# Side-chain chemistry at the interface of a minibinder and a MOSC domain protein

A protein surface that mixes nonpolar side chains with acidic loops poses a double problem: a partner has to cover the first while offering hydrogen bonds or opposite charges to the second. The site studied here, on a MOSC domain-containing protein from Dermacoccaceae, was of this kind, and the partner was a helical minibinder of 66 residues.

Target sequence: MTMRVVHLAIYPEKGAPGVDLSTVAVEQEGLAGDRRKKAAIHLVTMPDMDQDDPPRANIVVDTAGTDLESLVGQQLQLGTVTLGVTQRPSNCPGIYADVIRPGQVSVGDDIDVTAPDQTD

Starting binder: MDETLKYLFELYFKSKSEKGRRNYEKLIVLYYNATNGLPIDYGKHKFSKEFLAIFDKIYKEYKKSQ

The predicted pose of the binder on its target:
Amino acid sequence: MTMRVVHLAIYPEKGAPGVDLSTVAVEQEGLAGDRRKKAAIHLVTMPDMDQDDPPRANIVVDTAGTDLESLVGQQLQLGTVTLGVTQRPSNCPGIYADVIRPGQVSVGDDIDVTAPDQTD
Amino acid sequence: MDETLKYLFELYFKSKSEKGRRNYEKLIVLYYNATNGLPIDYGKHKFSKEFLAIFDKIYKEYKKSQ
């Protein structure tokens, strides 16, 4: 039932190898050190990585059976970060998200579907 | 601990893509290291007999911790 962060990566330069991270600061524009992109964050599932040319995603997620694409329009809480899921990419797997609340995320953090304006 | 690590191993063993299997080897090691507070620095990724030894040790230690 609980989703989890499996892997974090940034891609400082277009076409260059990614940099793998165990933890990363998430800024308003995306992961710290990642190049600027139309979408701030790209999330994919563990099965999405099973190919010769896997997506260059920022966050790989264990969905625990949830369909990641069904989360479009919802919010995700991970580490101290809140993301807003915006859309499916047109030509690759996963989802895009914007940063609602900056913070820090680490591999192994649980991911909850929630709204950040709920009662404390 | 770790249903996610179990699932990564399942995906690794079920994969029909050579590069997909290599991707899972990397994900397994990175996930294990990160969640156990170990450094994730490895300049090149290419596991062979050594990965099989790592896999066996990781699995045994995981079972012992349950």

Nothing was measured: the structures were computed, and every statement about binding was inferred from them. Each trial made several changes to the template, meaning the best binder so far, so an outcome belonged to the whole set of changes.

## Contacts around the target's Met46 and acidic loops

Trial 1 combined L8Y, K26M and I40L. The binder's Leu8 had rested on the target's Val6 and Met46, its Lys26 had formed a salt bridge with Asp20, and its Ile40 had covered Asp20, Leu21 and Ser22. The set was predicted to be very harmful. No reliable bound arrangement emerged, perhaps because a charge pair vanished just as a larger, more polar ring entered a nonpolar contact.

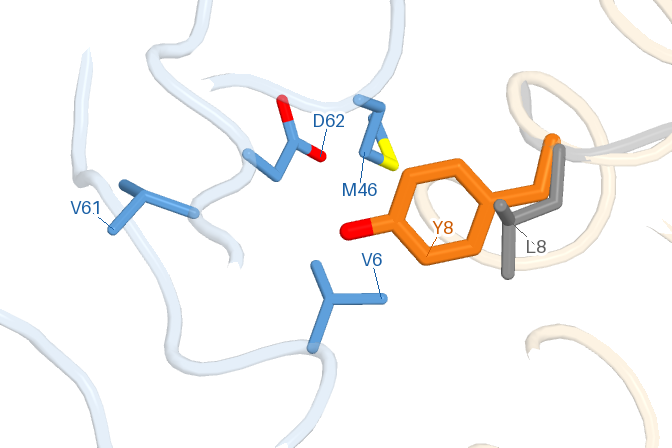
L8Y near the target's Val6, Met46, Val61 and Asp62, overlaid on the template's pose, with the old side chain gray, the new one orange and target residues blue. The close-ups each come from a single predicted structure, whose polar contacts are dashed; only those that persist from model to model count as bonds in the text.

In trial 2 the changes were S15F, K16A and Y42F. The binder's Ser15 had hydrogen-bonded to the target's Asp50, while its Lys16 had no lasting contact and its Tyr42 only grazed Asp20. The modelled interaction became much weaker, and the binder could not be placed with confidence. Losing the serine hydroxyl was a plausible cause, since phenylalanine cannot replace it beside a carboxylate.

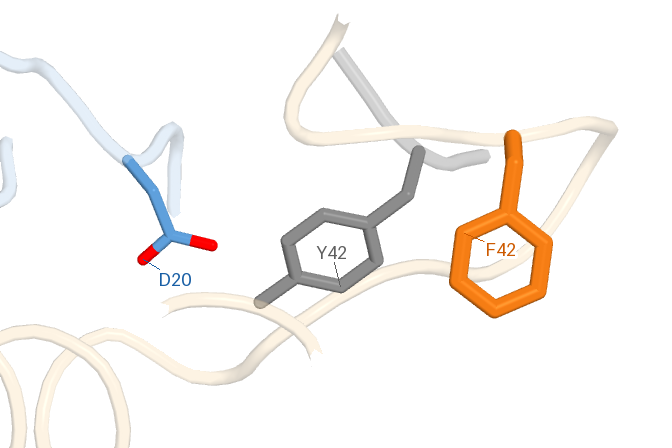
Y42F beside the target's Asp20, overlaid on the template's pose.

Trial 3 introduced K19H and N23W in helix 2. The binder's Lys19 had lain against the target's Asp52, and its Asn23 had hydrogen-bonded to the backbone of Met49 and Gln51. The pair was predicted to impair binding. The histidine gained a hydrogen bond to Asp52, and the tryptophan lay against Met49 and Pro54. These gains apparently did not repay the lost backbone bonds and positive charge.

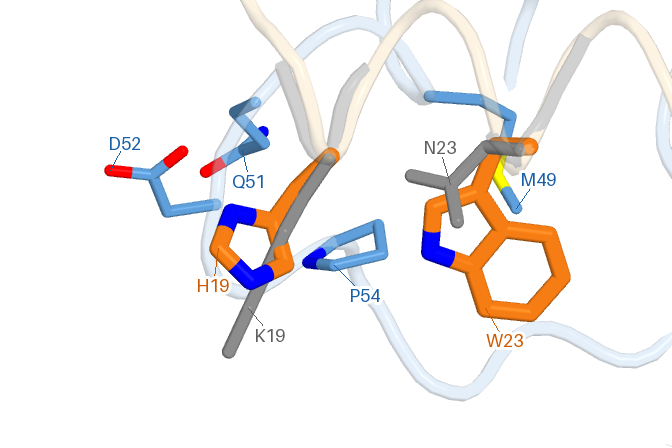
N23W and K19H with the target's Met49, Gln51, Asp52 and Pro54.

L11F, Y24E and K26I made up trial 4. The binder's Leu11 had touched the target's Met46 and Pro47, and its Lys26 had paired with Asp20. Its Tyr24 had contacted Met46 and Asp50 and hydrogen-bonded to the Met46 backbone. Predicted binding fell sharply, leaving no dependable model of the complex. Adding a negative charge near Asp50 while removing a positive one near Asp20 probably suited this acidic surface poorly.

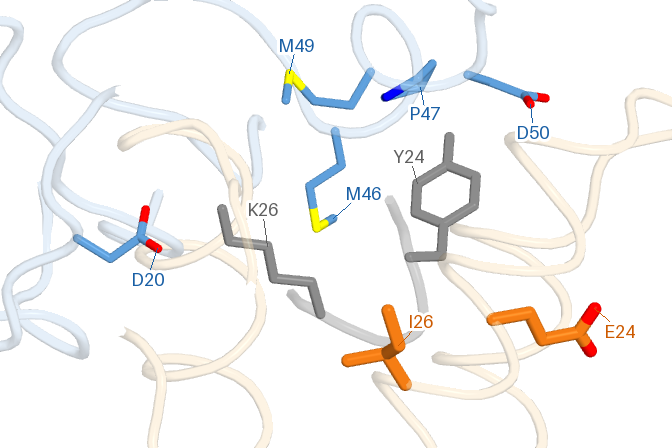
Y24E and K26I near the target's Asp20, Met46, Met49 and Asp50, overlaid on the template's pose.

## The binder's helices and connecting loop

Trial 5 made I58L and K64A in the binder's helix 3, where neither original residue had steady contact with the target. The modelled interaction grew much stronger, and this variant became the template. The new side chains also stayed clear of the target. Elsewhere, the binder's Tyr24 gained contact with the target's Met49, and its Leu8 lost contact with Val6. These shifts did not readily explain the gain, although leucine and alanine both favor helices and may have steadied the fold.

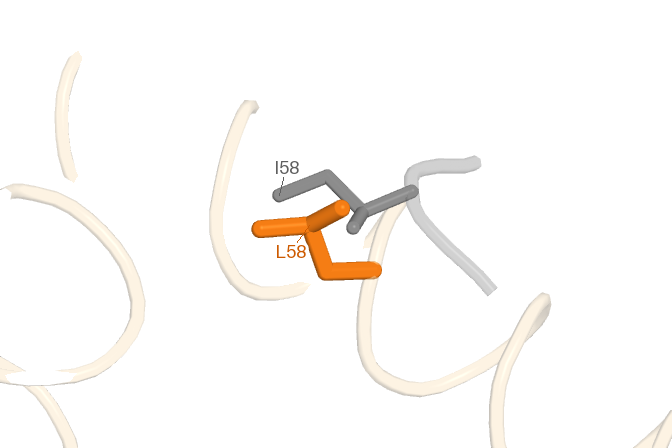
I58L, with no target residue close enough to be drawn.

Trial 6 paired L27F with T35V. The binder's Leu27 had sat against the target's His7 and Met49, and its Thr35 against Val107. This combination was predicted to impair binding severely. The phenylalanine kept the leucine's partners and reached Val60, whereas the valine only brushed Val107 and Gly108. Despite small gains elsewhere, the binder's Asn23 lost its bonds to the target's backbone and its Tyr24 lost Met49, suggesting that the larger ring displaced its neighbors.

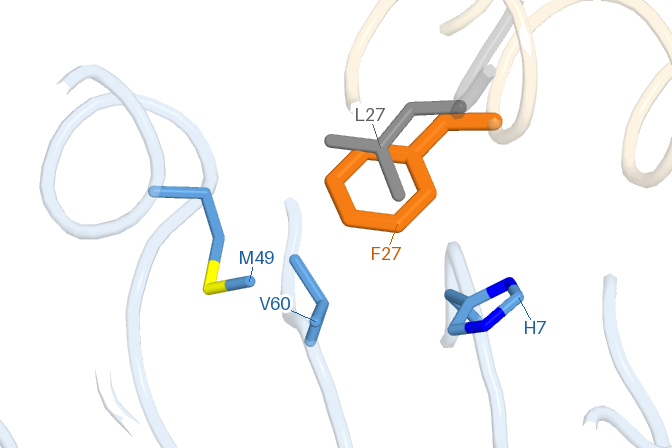
L27F among the target's His7, Met49 and Val60.

In trial 7, E10D, F13A and K60E replaced binder residues that had no persistent contact with the target. The set was predicted to be harmless but no real help, and it was not retained. The replacements also stayed out of the interface, which probably explained why a lost ring and a reversed charge were tolerated.

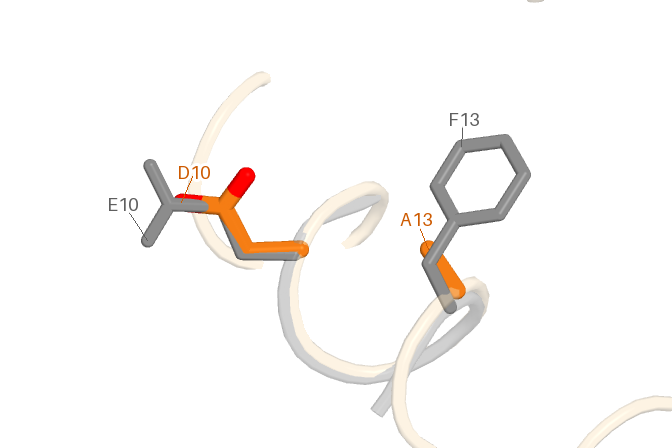
E10D and F13A, with no target residue within drawing range.

Trial 8 brought together Y7A, H45Y and K46P. The binder's Tyr7 had leaned on the target's Met46, while its loop residues His45 and Lys46 had no steady partners. The changes were predicted to be helpful, and they joined I58L and K64A in the template. The alanine only skimmed the target's Met46 and Asp62, the new loop residues made no lasting contact, and the binder's Leu8 regained Val6. Removing the ring may have let helix 1 settle, or proline may have stiffened the loop; the trial could not separate these possibilities.

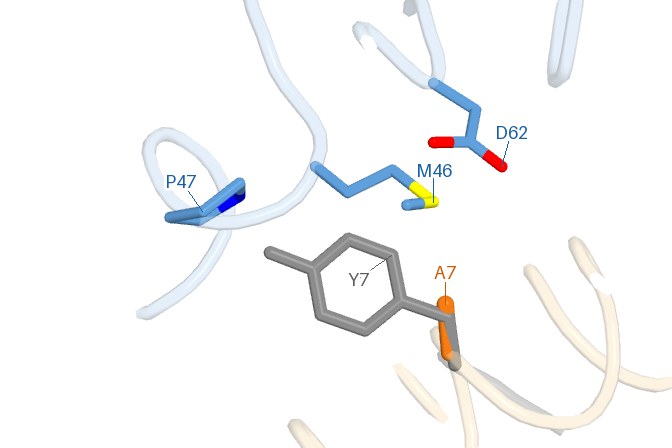
Y7A beside the target's Met46, Pro47 and Asp62.

## The target's Val6, Asp52 and Val107 and their surroundings

Trial 9 tested L8F and K19L, where the binder's Leu8 had touched the target's Val6 and Met46 and its Lys19 had touched Asp52. The modelled interaction weakened. Both replacements kept those partners, and the binder's Thr4 gained contact with Val6 and a hydrogen bond to Arg4, but its Tyr24 no longer packed against Met46 or Met49. The ring may have crowded the methionine patch, and leucine offered Asp52 no complementary charge.

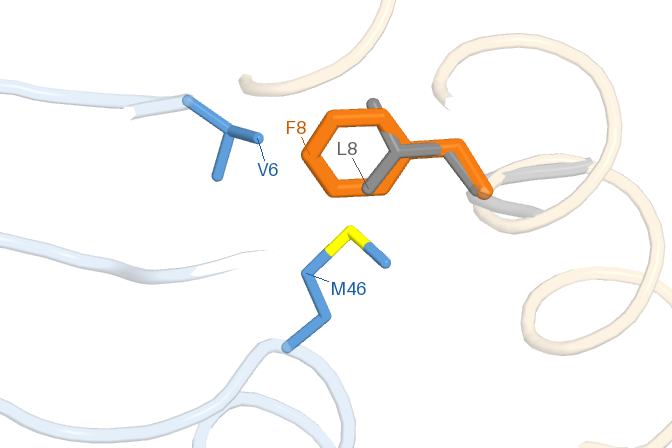
L8F against the target's Val6 and Met46.

K19R and A34V followed in trial 10. The binder's Lys19 had adjoined the target's Asp52, and its Ala34 had fitted against Ser22 and Val107. The pair was predicted to be harmful. Both new residues kept the same partners, but the binder's Ile40 came away from Asp20 and Leu21, while its Tyr42 moved against Asp20. Since arginine preserved the charge, the bulk of valine was the likelier cause, possibly lifting the adjacent binder loop.

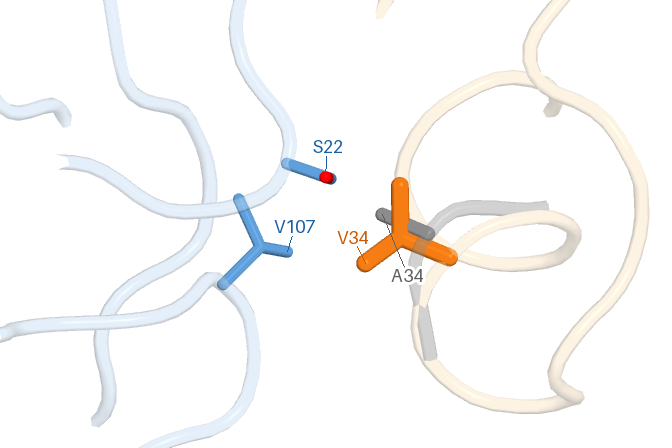
A34V next to the target's Ser22 and Val107.

Trial 11 comprised L8V, K26I and A34L. These binder positions had met, respectively, the target's Val6 and Met46, its Asp20, and its Ser22 and Val107. A large loss of binding was predicted. The binder shifted on the target, so that the valine grazed Val19, the isoleucine met Ala32 and Gly33, and the leucine met Thr23, Val24 and Gln104. Without the salt bridge, and with a larger residue at binder position 34, the original fit was presumably hard to maintain.

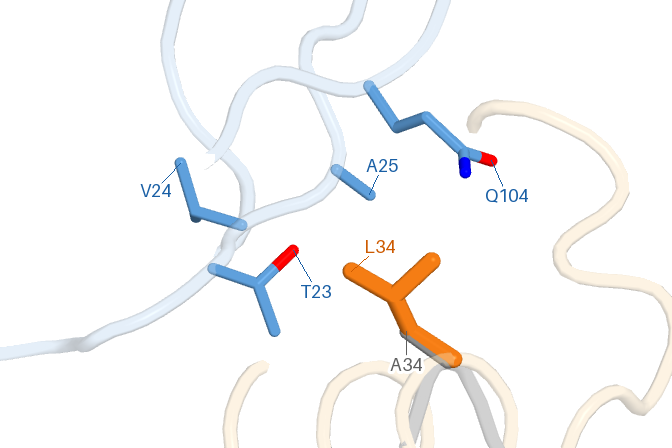
A34L near the target's Thr23, Val24, Ala25 and Gln104, with the template overlaid on the variant's pose.

Trial 12 made L11H, K19E and L27N. The binder's Leu11 had covered the target's Met46 and Pro47, its Lys19 had met Asp52, and its Leu27 had covered His7 and Met49. The modelled interaction was far weaker. In a displaced pose, the histidine touched the target's Pro17 and Val19, and the glutamate had no steady partner. The asparagine touched Ile10 and Leu21 and hydrogen-bonded to the Ala32 backbone. Polar replacements for the leucines, together with likely repulsion from Asp52, could account for the move.

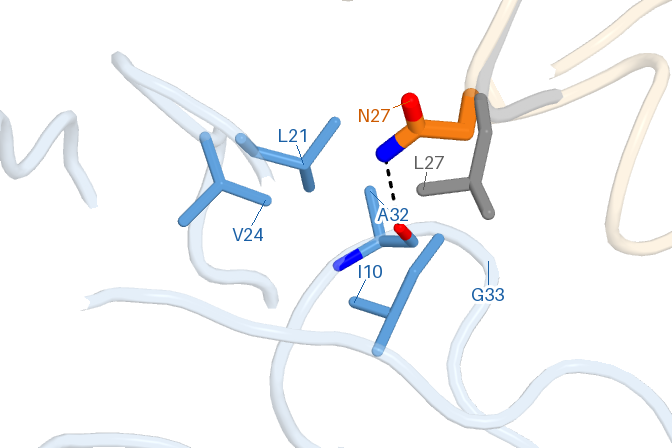
L27N near the target's Ile10, Leu21, Val24, Ala32 and Gly33, with the template overlaid on the variant's pose.

## Helix 2 and the target's Asp20 loop

Trial 13 joined G20F, L30T and I40Y. The binder's Gly20 had lightly touched the target's Met49, Asp50 and Gln51, its Leu30 had rested on Asp20, and its Ile40 had spanned Asp20 to Ser22. The set was predicted to impair binding. The phenylalanine lay along the target's Asp50 to Asp52, the tyrosine kept the isoleucine's partners, and the threonine merely grazed His7. New hydrogen bonds formed to Asp50, but the binder's Ser17 lost its bond to Asp52 and its Tyr24 lost its packing against Met46. The added bulk seemed to rearrange the contacts without improving them.

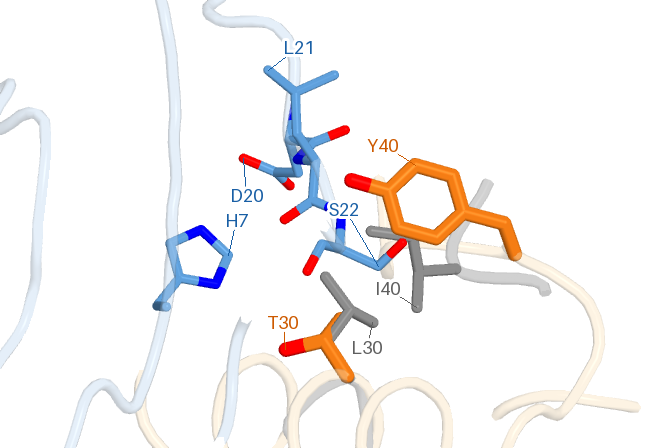
I40Y and L30T with the target's His7, Asp20, Leu21 and Ser22.

In trial 14, L27F was combined with L30M. The binder's Leu27 had contacted the target's His7 and Met49, and its Leu30 had contacted Asp20. Predicted binding declined. The phenylalanine again reached Val60, and the methionine added His7 while keeping Asp20. As in trial 6, the binder's Asn23 lost its bonds to the target's backbone and its Tyr24 lost Met49. The recurrence pointed to the shared L27F, although that change was never tested alone.

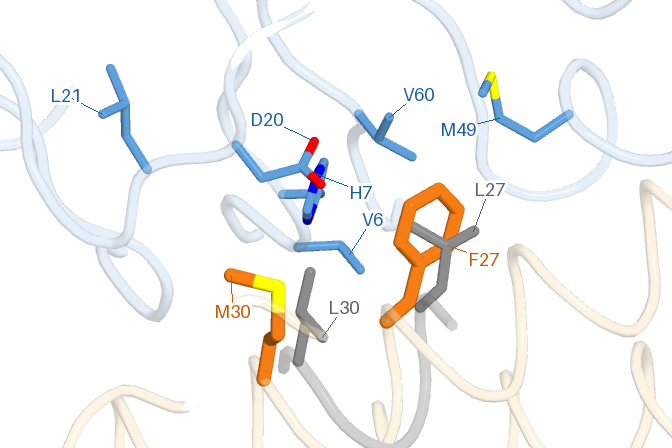
L27F and L30M among the target's Val6, His7, Asp20, Leu21, Met49 and Val60.

## The nonpolar patches at the target's valines and Met46

Trial 15 consisted of S15K, Y31E and A34Q. The binder's Ser15 had hydrogen-bonded to the target's Asp50, its Tyr31 had lain across Arg4, Val6 and Val107, and its Ala34 had abutted Ser22 and Val107. The changes were predicted to be highly harmful, and no trustworthy pose was found. Glutamate probably covered the valines poorly despite the nearby arginine, and glutamine may have been too large for the alanine's place.

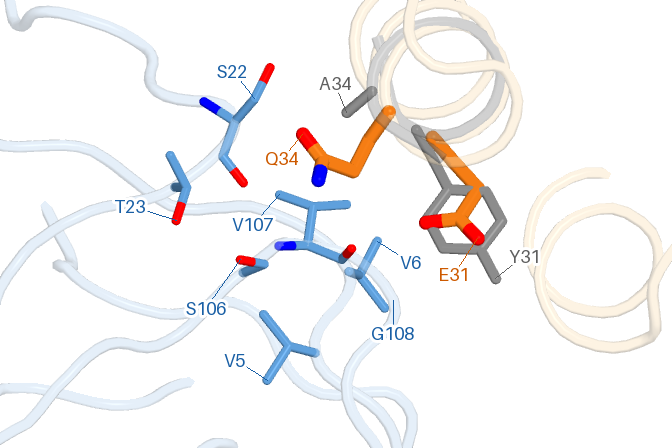
Y31E and A34Q near the target's Val6, Ser22 and Val107, overlaid on the template's pose.

Trial 16 applied L8E, L11F and K26M. The two binder leucines had flanked the target's Met46, also reaching Val6 and Pro47 respectively, and the lysine had paired with Asp20. The modelled interaction weakened greatly, with no convincing placement of the binder. A carboxylate in a nonpolar patch and the missing salt bridge were both plausible causes.

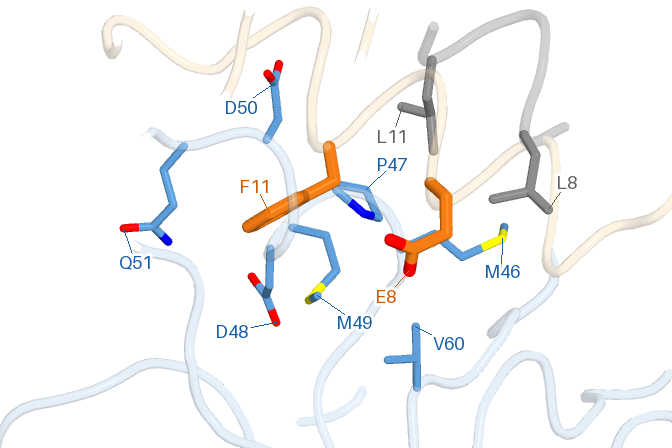
L11F and L8E near the target's Met46, Pro47, Met49 and Val60, overlaid on the template's pose.

## The complex as a whole

The best design was the template from trial 8, carrying Y7A, H45Y, K46P, I58L and K64A. It had a confidently modelled interface and was predicted to bind far better than the starting binder.

Final binder: MDETLKALFELYFKSKSEKGRRNYEKLIVLYYNATNGLPIDYGKYPFSKEFLAIFDKLYKEYKASQ

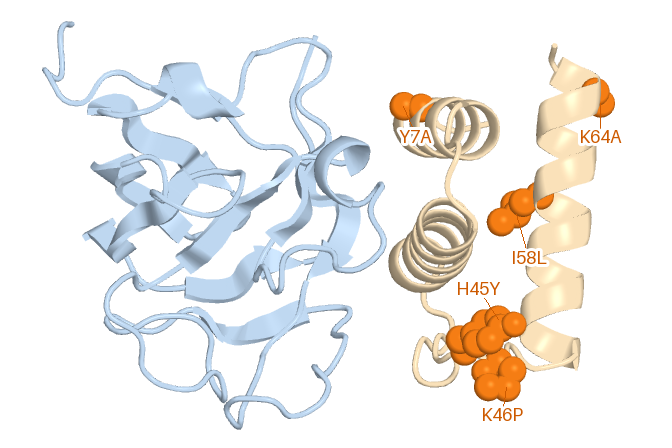
The final complex, with the target pale blue, the binder pale orange and side chains that differ from the start shown as orange spheres.

The predictions favored nonpolar side chains of moderate size over the target's Val6, Met46, Pro47 and Met49, supplied by the binder's Leu8, Leu11 and Leu27. The binder's Tyr24 also covered the methionines, and its Tyr31 the valines. Its Ala34 and Thr35 fitted against Val107, and its Leu30 and Ile40 against the Asp20 loop.

On the polar side, the models favored the binder's Lys26 and Lys19 opposite the target's Asp20 and Asp52, and small hydrogen-bond donors at Ser15, Ser17 and Asn23 facing the stretch from Met49 to Asp52. The binder's Asp2 and Thr4, never varied, engaged the target's Arg4 and Asp62.

Sets of changes were disfavored when they removed Lys26, enlarged Ala34, put rings at binder positions 8, 11 or 27, or brought acids against the nonpolar patches or acidic loops, though no change was isolated. The predicted gains came from keeping the central contacts and altering the binder's periphery, through helix 3, the loop before it and a smaller side chain at binder position 7.